Designing a nanobody against the ATP synthase epsilon chain

The target is the epsilon chain of ATP synthase, a subunit of the enzyme's central stalk, and the sequence used may cover just one domain. The site consists of beta strands and neighbouring loops.

Target sequence: MAATSALTVSVVAADKEVWSGQASIVIAKTTEGEIGILPGHEPMLALLAQGEIEVRITPLDGPKVSVSADNGFLSVENNNVAIVAALAELVS

Starting nanobody: QVQLVESGGGVVQPGRSLRLSCAASGFTISGYFLGWYRQAPGKQRELVARILGNGAYINYADSVKGRFTISRDNSKNTMYLQMNSLKPEDTAVYYCAATKPGYPLDRPNYWGQGTQVTVSS

Predicted complex (target, then binder):
């Protein structure tokens, strides 16, 4: 078991990475409702909810990050979290 | 067998404090999203506070911000709610709840039986 249990997060819009980093939690609104992902989560694929939604990321170091995403999905495997959307941008 | 058991409720005067405890058995709380909810008579059950991970994300209802503090002690498998500066509108049955990662946070997998908190002069 790793002493630094963490998620490796990548947020990608169309053809570019909007954000990446190590995180302890990712919160996202899916078609099934708002869910939270912690390190050690089993593989999963979920569609993000219809319309513009907020993905909230708690980085291991630094302030909390919010990403606005539209028309996308979230995948988790081996502590890698990918958020892929047609449109995505950091929210200041 | 999974159980969540609340304790620490009671009758207090406005301005006083109570500390609620939620002891878990049958599972280890460290892998779960934990929360306190409350339901006043004639009202829908509402979220009071949620703690995600080992304190990396904590969320409070606006009506309790600055007065209530959620915490957990993984070594005791117990979650707490410190309630300060209690007001009559805080009167409710308080429930603890746990949600598995990847499941909808507003529909917890496990619930306690509830503990009554009454704030009156």
């Amino acid at each position: 078991m790793a002493a630094t249990s963490a998620l490796t997060v990548s947020v990608v819009a169309a053809d570019k990475e909007v954000w990446s980093g190590q995180a302890s939690i990712v919160i996202a609104k899916t078609t099934e409702g708002e869910i939270g992902i912690l390190p050690g989560h089993e593989p999963m694929l979920a569609l993000l909810a219809q319309g513009e939604i907020e993905v909230r990321i708690t980085p291991l170091d630094g302030p909390k990050v919010s990403v606005s995403a539209d028309n996308g999905f979230l995948s988790v495997e081996n502590n890698n979290v990918a958020i892929v959307a047609a449109l995505a941008e950091l929210v200041s | 067998q999974v159980q969540l058991v609340e304790s620490g409720g009671g009758v207090v005067q406005p301005g006083r404090s109570l500390r609620l405890s939620c002891a878990a058995s049958g599972f280890t709380i460290s892998g779960y999203f934990l929360g306190w909810y409350r339901q006043a008579p004639g009202k829908q059950r509402e979220l009071v506070a949620r703690i995600l991970g080992n304190g990396a994300y904590i969320n409070y209802a606006d009506s309790v911000k600055g007065r209530f503090t959620i915490s957990r002690d993984n070594s005791k498998n117990t979650m707490y709610l410190q309630m300060n500066s209690l007001k009559p509108e805080d009167t409710a049955v308080y429930y603890c709840a746990a949600t598995k990662p990847g499941y909808p946070l507003d529909r917890p997998n496990y619930w306690g039986q509830g503990t009554q908190v009454t704030v009156s002069s």

Every structure and outcome here comes from computation, and none from measurement. Numbering is sequential along each chain, without an antibody scheme, and mutations are always in the binder.

At the start, the binder's CDR3 runs along target residues E32 to H41, while its F33 in CDR1 rests on the target and its Y57 in CDR2 hydrogen bonds to target R56. This design is the first running best.

Trial 1. L105 in CDR3 lies against target E34 and I35 and shares a backbone hydrogen bond with that glutamate. What does L to D at position 105 do?

Result: The variant ranks far lower, with no reliable binding pose. Aspartate probably sacrifices nonpolar packing while putting negative charge beside a glutamate.

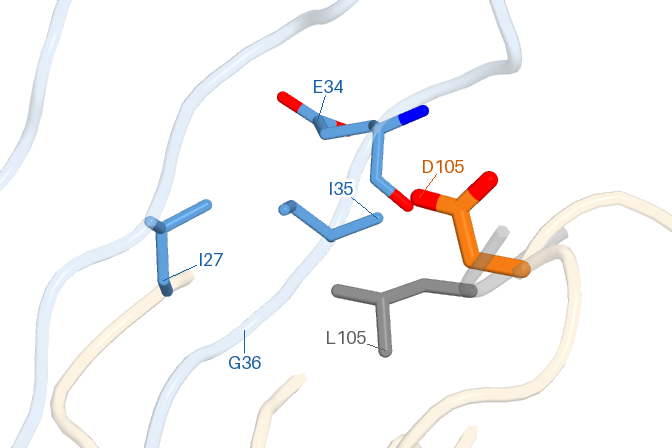
L to D at position 105, with the old side chain gray, the new one orange, and target I27, E34, I35 and G36 blue. The close-ups each come from a single predicted structure, whose polar contacts are dashed; the text follows the consensus of the predictions, so the two can differ.

Trial 2. G53 in CDR2 has no consistent target contact. How does G to Y at position 53 fare?

Result: It is a much poorer predicted binder and cannot be placed with confidence. No lost contact explains this, though the loop may need glycine's small size or flexibility.

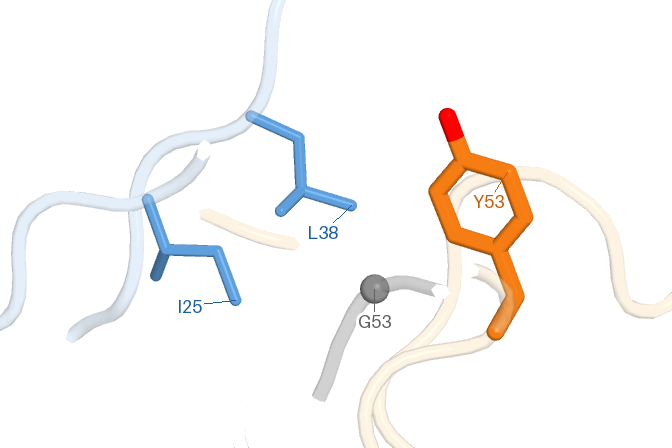
G to Y at position 53, overlaid on the earlier pose near target I25 and L38.

Trial 3. L52 in CDR2 grazes target I25 and I27, and Y103 in CDR3 grazes target E34 and I35. What follows from L to I at position 52 with Y to G at position 103?

Result: The predicted effect is strongly negative, and the pose is uncertain. Either altered branching in CDR2 or a looser CDR3 could be responsible.

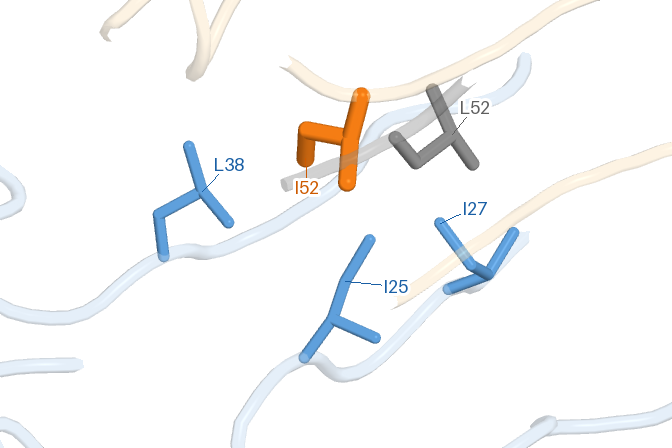
L to I at position 52, with target I25, I27 and L38.

Trial 4. Binder F33 rests on target I25, G36 and L38, while binder Y103 brushes target E34 and I35. What about F to V at position 33 with Y to R at position 103?

Result: The pair is predicted to weaken binding greatly, leaving no dependable pose. Valine may fall short of the surface the ring covers, but its effect cannot be separated from arginine's.

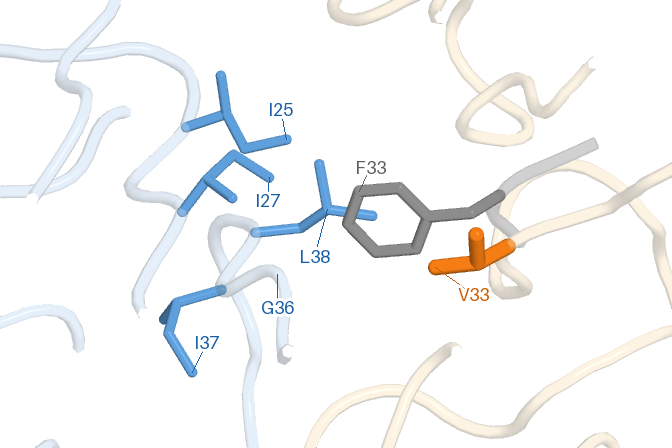
F to V at position 33, with target I25, G36 and L38.

Trial 5. G102 in CDR3 hydrogen bonds to target G36, backbone to backbone. What does G to V at position 102 do?

Result: The design ranks far lower and has no convincing pose. A branched side chain may fit badly where the backbones meet.

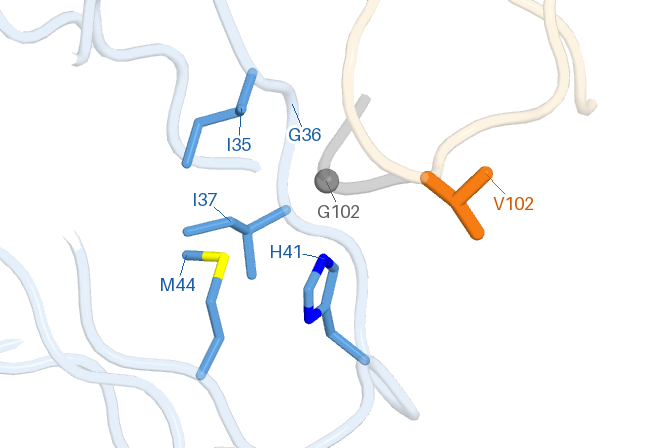
G to V at position 102, with target G36, I37 and H41.

Trial 6. A56 in CDR2 lightly touches target S24, I25, T58 and K64. How does A to H at position 56 fare?

Result: It is a poorer predicted binder. Histidine keeps only faint contact with target S24 and T58, suggesting that its bulk finds no useful place.

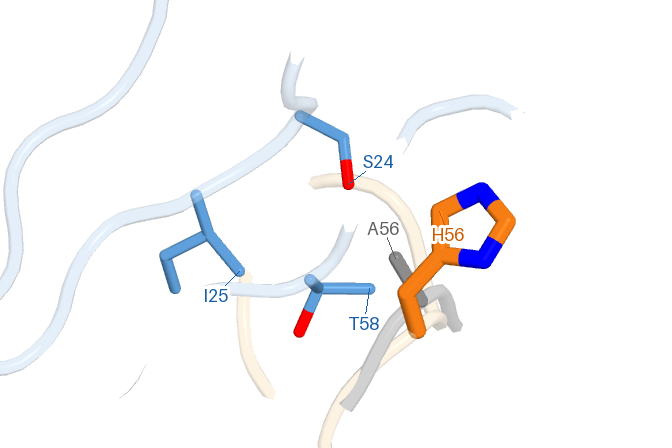
A to H at position 56, with target S24, I25 and T58.

Trial 7. Binder A56 has those same light contacts, and binder Y103 skims target E34 and I35. What follows from A to G at position 56 with Y to S at position 103?

Result: The ranking is about the same, and the starting design remains the running best. Glycine makes no steady contact, while serine skims the same residues as tyrosine. Neither original side chain seems essential, although opposing effects could cancel.

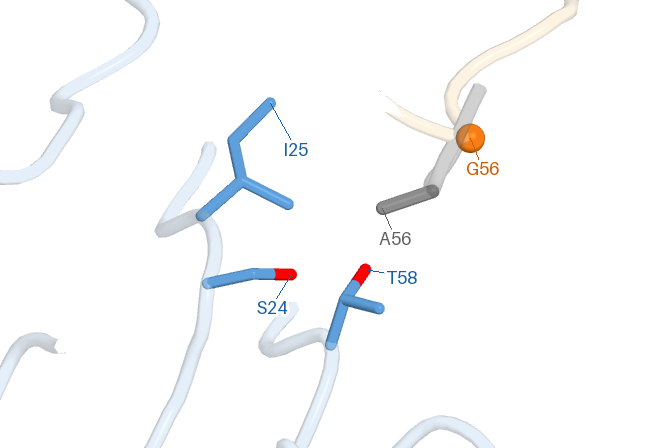
A to G at position 56, with target S24, I25 and T58.

Trial 8. P101 in CDR3 sits against target L38, and its backbone hydrogen bonds to target H41. What does P to Q at position 101 do?

Result: The mutation is predicted to strengthen binding and joins the running best. Glutamine hydrogen bonds to the backbone of target L38 and lies against target L38 and H41. Binder Y57 also gains packing with target R56 and a hydrogen bond to target T58. The amide probably suits this loop because it can donate a hydrogen bond, which proline cannot.

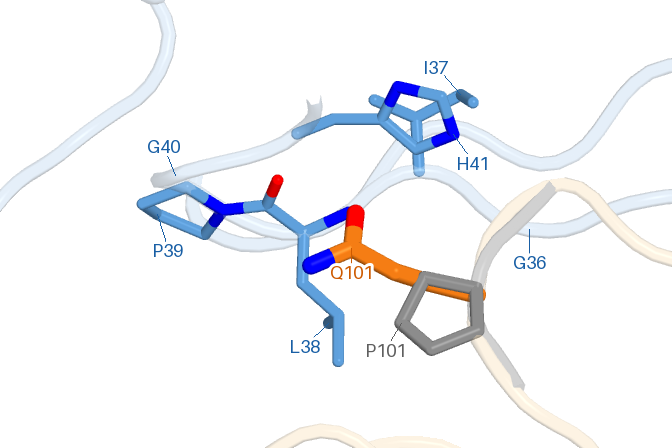
P to Q at position 101, with target L38, P39 and H41.

Trial 9. Binder G102 and L105 pair with the backbone of target G36 and E34 respectively, and the leucine also leans on that glutamate. What about G to L at position 102 with L to K at position 105?

Result: The variant ranks far below the running best, with no trustworthy pose. Either mutation might disturb the backbone pairing.

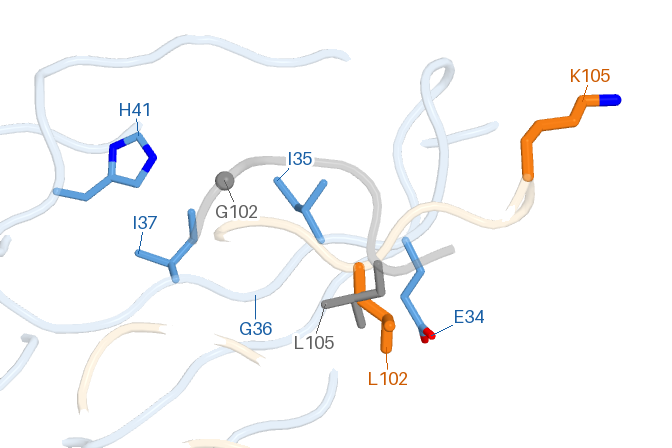
G to L at position 102 and L to K at position 105, overlaid on the earlier pose near target E34, I35 and G36.

Trial 10. Binder F33 covers target I25, G36 and L38. Binder Y57 lies against target I25, I27, R56 and K64 and hydrogen bonds to target T58. What follows from F to H at position 33 with Y to D at position 57?

Result: The predicted effect is positive, and both mutations are carried forward. Histidine stays against target G36 and L38 and hydrogen bonds to that glycine's backbone. Aspartate contacts target I27 and forms salt bridges with target R56 and K64. Binder L52 settles onto target I25 and I27, and binder A56 onto target I25. Charge pairing and the new hydrogen bond may both help, but neither mutation can be credited alone.

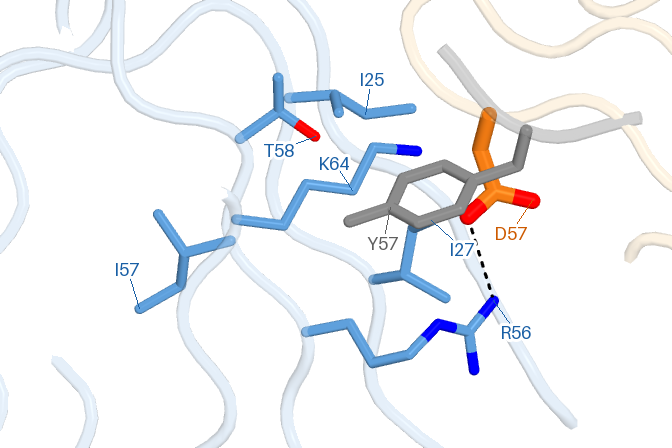
Y to D at position 57, with target I27, R56, T58 and K64.

Trial 11. Binder G102 still has its backbone bond to target G36. How does G to N at position 102 fare?

Result: It is predicted to diminish binding sharply. Asparagine meets target H41, but the backbone bond is gone. Binder Q101 loses a hydrogen bond to target P39, binder A56 loses its hold on target T58, and binder R50 now pairs with target E34 while nearing the like charge of target R56. Making room for a side chain seems to shift the whole interface.

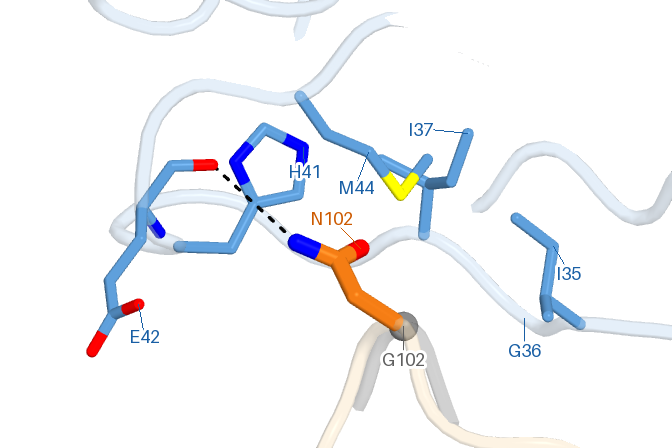
G to N at position 102, with target G36, I37 and H41.

Trial 12. Binder L52 rests on target I25 and I27. What does L to Y at position 52 do?

Result: This is a far better predicted binder and becomes the running best. Tyrosine covers the same isoleucines. Binder N54 now nestles against target S24 and I25 and hydrogen bonds to the serine, while binder A56 gives up contacts with target I25 and T58. The broad ring probably fits this nonpolar patch better and repositions CDR2.

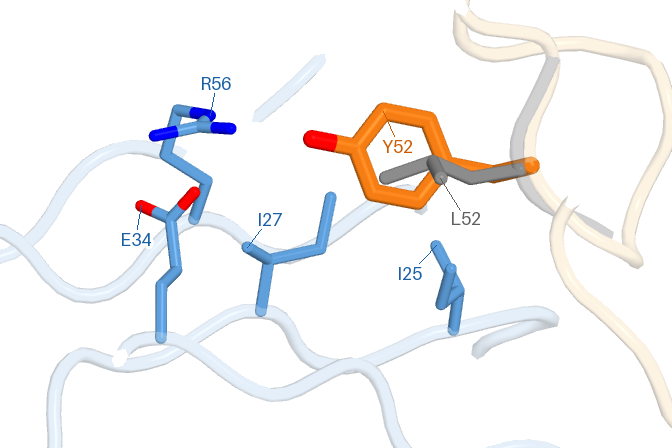
L to Y at position 52, with target I25, I27, E34 and R56.

Trial 13. Binder Q101 bonds to the backbone of target L38 and P39 and lies against target L38 and H41, while binder G102 pairs with target G36. What about Q to A at position 101 with G to F at position 102?

Result: The design ranks lower. Alanine keeps only packing with target L38. Phenylalanine reaches target I37, H41, M44 and V76 but lacks the backbone bond. The added packing apparently does not repay the lost hydrogen bonds, though each mutation's share is unknown.

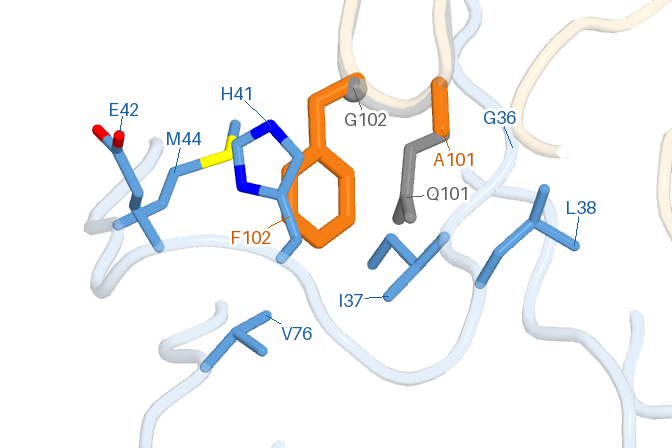
Q to A at position 101 and G to F at position 102, with target I37, L38, H41, M44 and V76.

Trial 14. Binder Y52 spans target I25 and I27. How does Y to T at position 52 fare?

Result: The predicted effect is large and negative. Threonine reaches only target I25. Binder D57 trades its links to target T58 and K64 for a salt bridge with target R56, and binder N54 and A56 pick up target L38 and T58 respectively. Threonine is probably too short to span the patch.

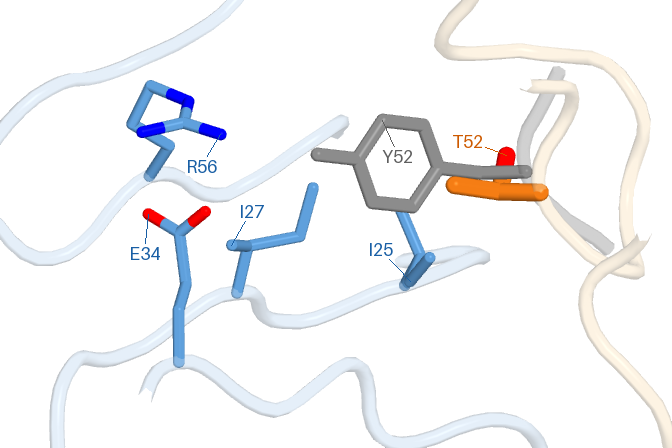
Y to T at position 52, with target I25, I27, E34 and R56.

Trial 15. Binder A56 now just brushes target K64, and binder Q101 engages target L38, P39 and H41. What follows from A to D at position 56 with Q to P at position 101?

Result: Together they are predicted to weaken binding greatly. The aspartate's backbone hydrogen bonds to target K64, and proline retains only packing with target L38. Losing glutamine probably hurts, as trial 8 suggests, but aspartate may contribute too.

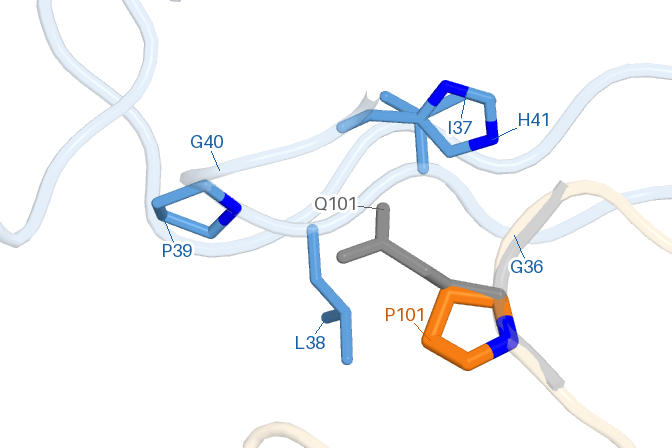
Q to P at position 101, with target L38, P39 and H41.

Trial 16. N54 in CDR2 sits against target S24 and I25 and hydrogen bonds to the serine. What does N to P at position 54 do?

Result: The variant ranks far lower. Proline only grazes target L38, and binder D57 loses its bond to target T58, although binder Y52 gains one to target E34. Losing the amide and constraining the backbone probably unseat CDR2.

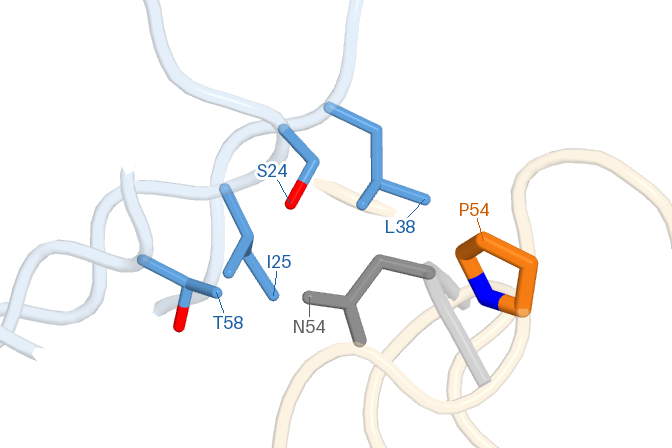
N to P at position 54, with target S24, I25, L38 and T58.

The best design overall comes from trial 12 and ranks far higher than the start, with a confidently predicted interface. It carries F to H at position 33, L to Y at position 52, Y to D at position 57 and P to Q at position 101.

Final nanobody: QVQLVESGGGVVQPGRSLRLSCAASGFTISGYHLGWYRQAPGKQRELVARIYGNGADINYADSVKGRFTISRDNSKNTMYLQMNSLKPEDTAVYYCAATKQGYPLDRPNYWGQGTQVTVSS

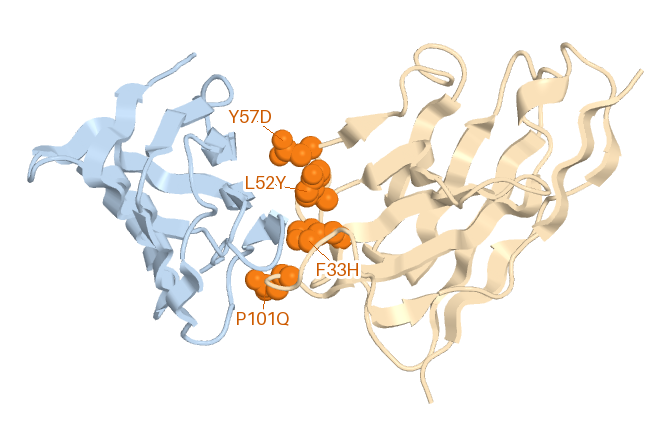
The final complex, with the target pale blue, the binder pale orange and side chains that differ from the start as orange spheres.

The predictions favor a binder that hydrogen bonds to this target's exposed backbone. In CDR3, that means a side-chain donor such as Q101 for target L38 and P39, glycine at 102 against target G36, and nonpolar L105 along target E34 and I35. Binder P104 and R107 contact target E32 but are untested.

In CDR2, they favor aromatic Y52 over target I25 and I27, with the amide of N54 at target S24. Binder H33 and D57 are favored as a pair, offering a hydrogen-bonding ring to target G36 and an acid to target T58 and K64.

The predictions argue against replacing binder G102, and against tyrosine at 53, threonine at 52, proline at 54, histidine at 56 or aspartate at 105. Binder positions 56 and 103 appear to carry little of the interface and, in the starting design, tolerate being made smaller together.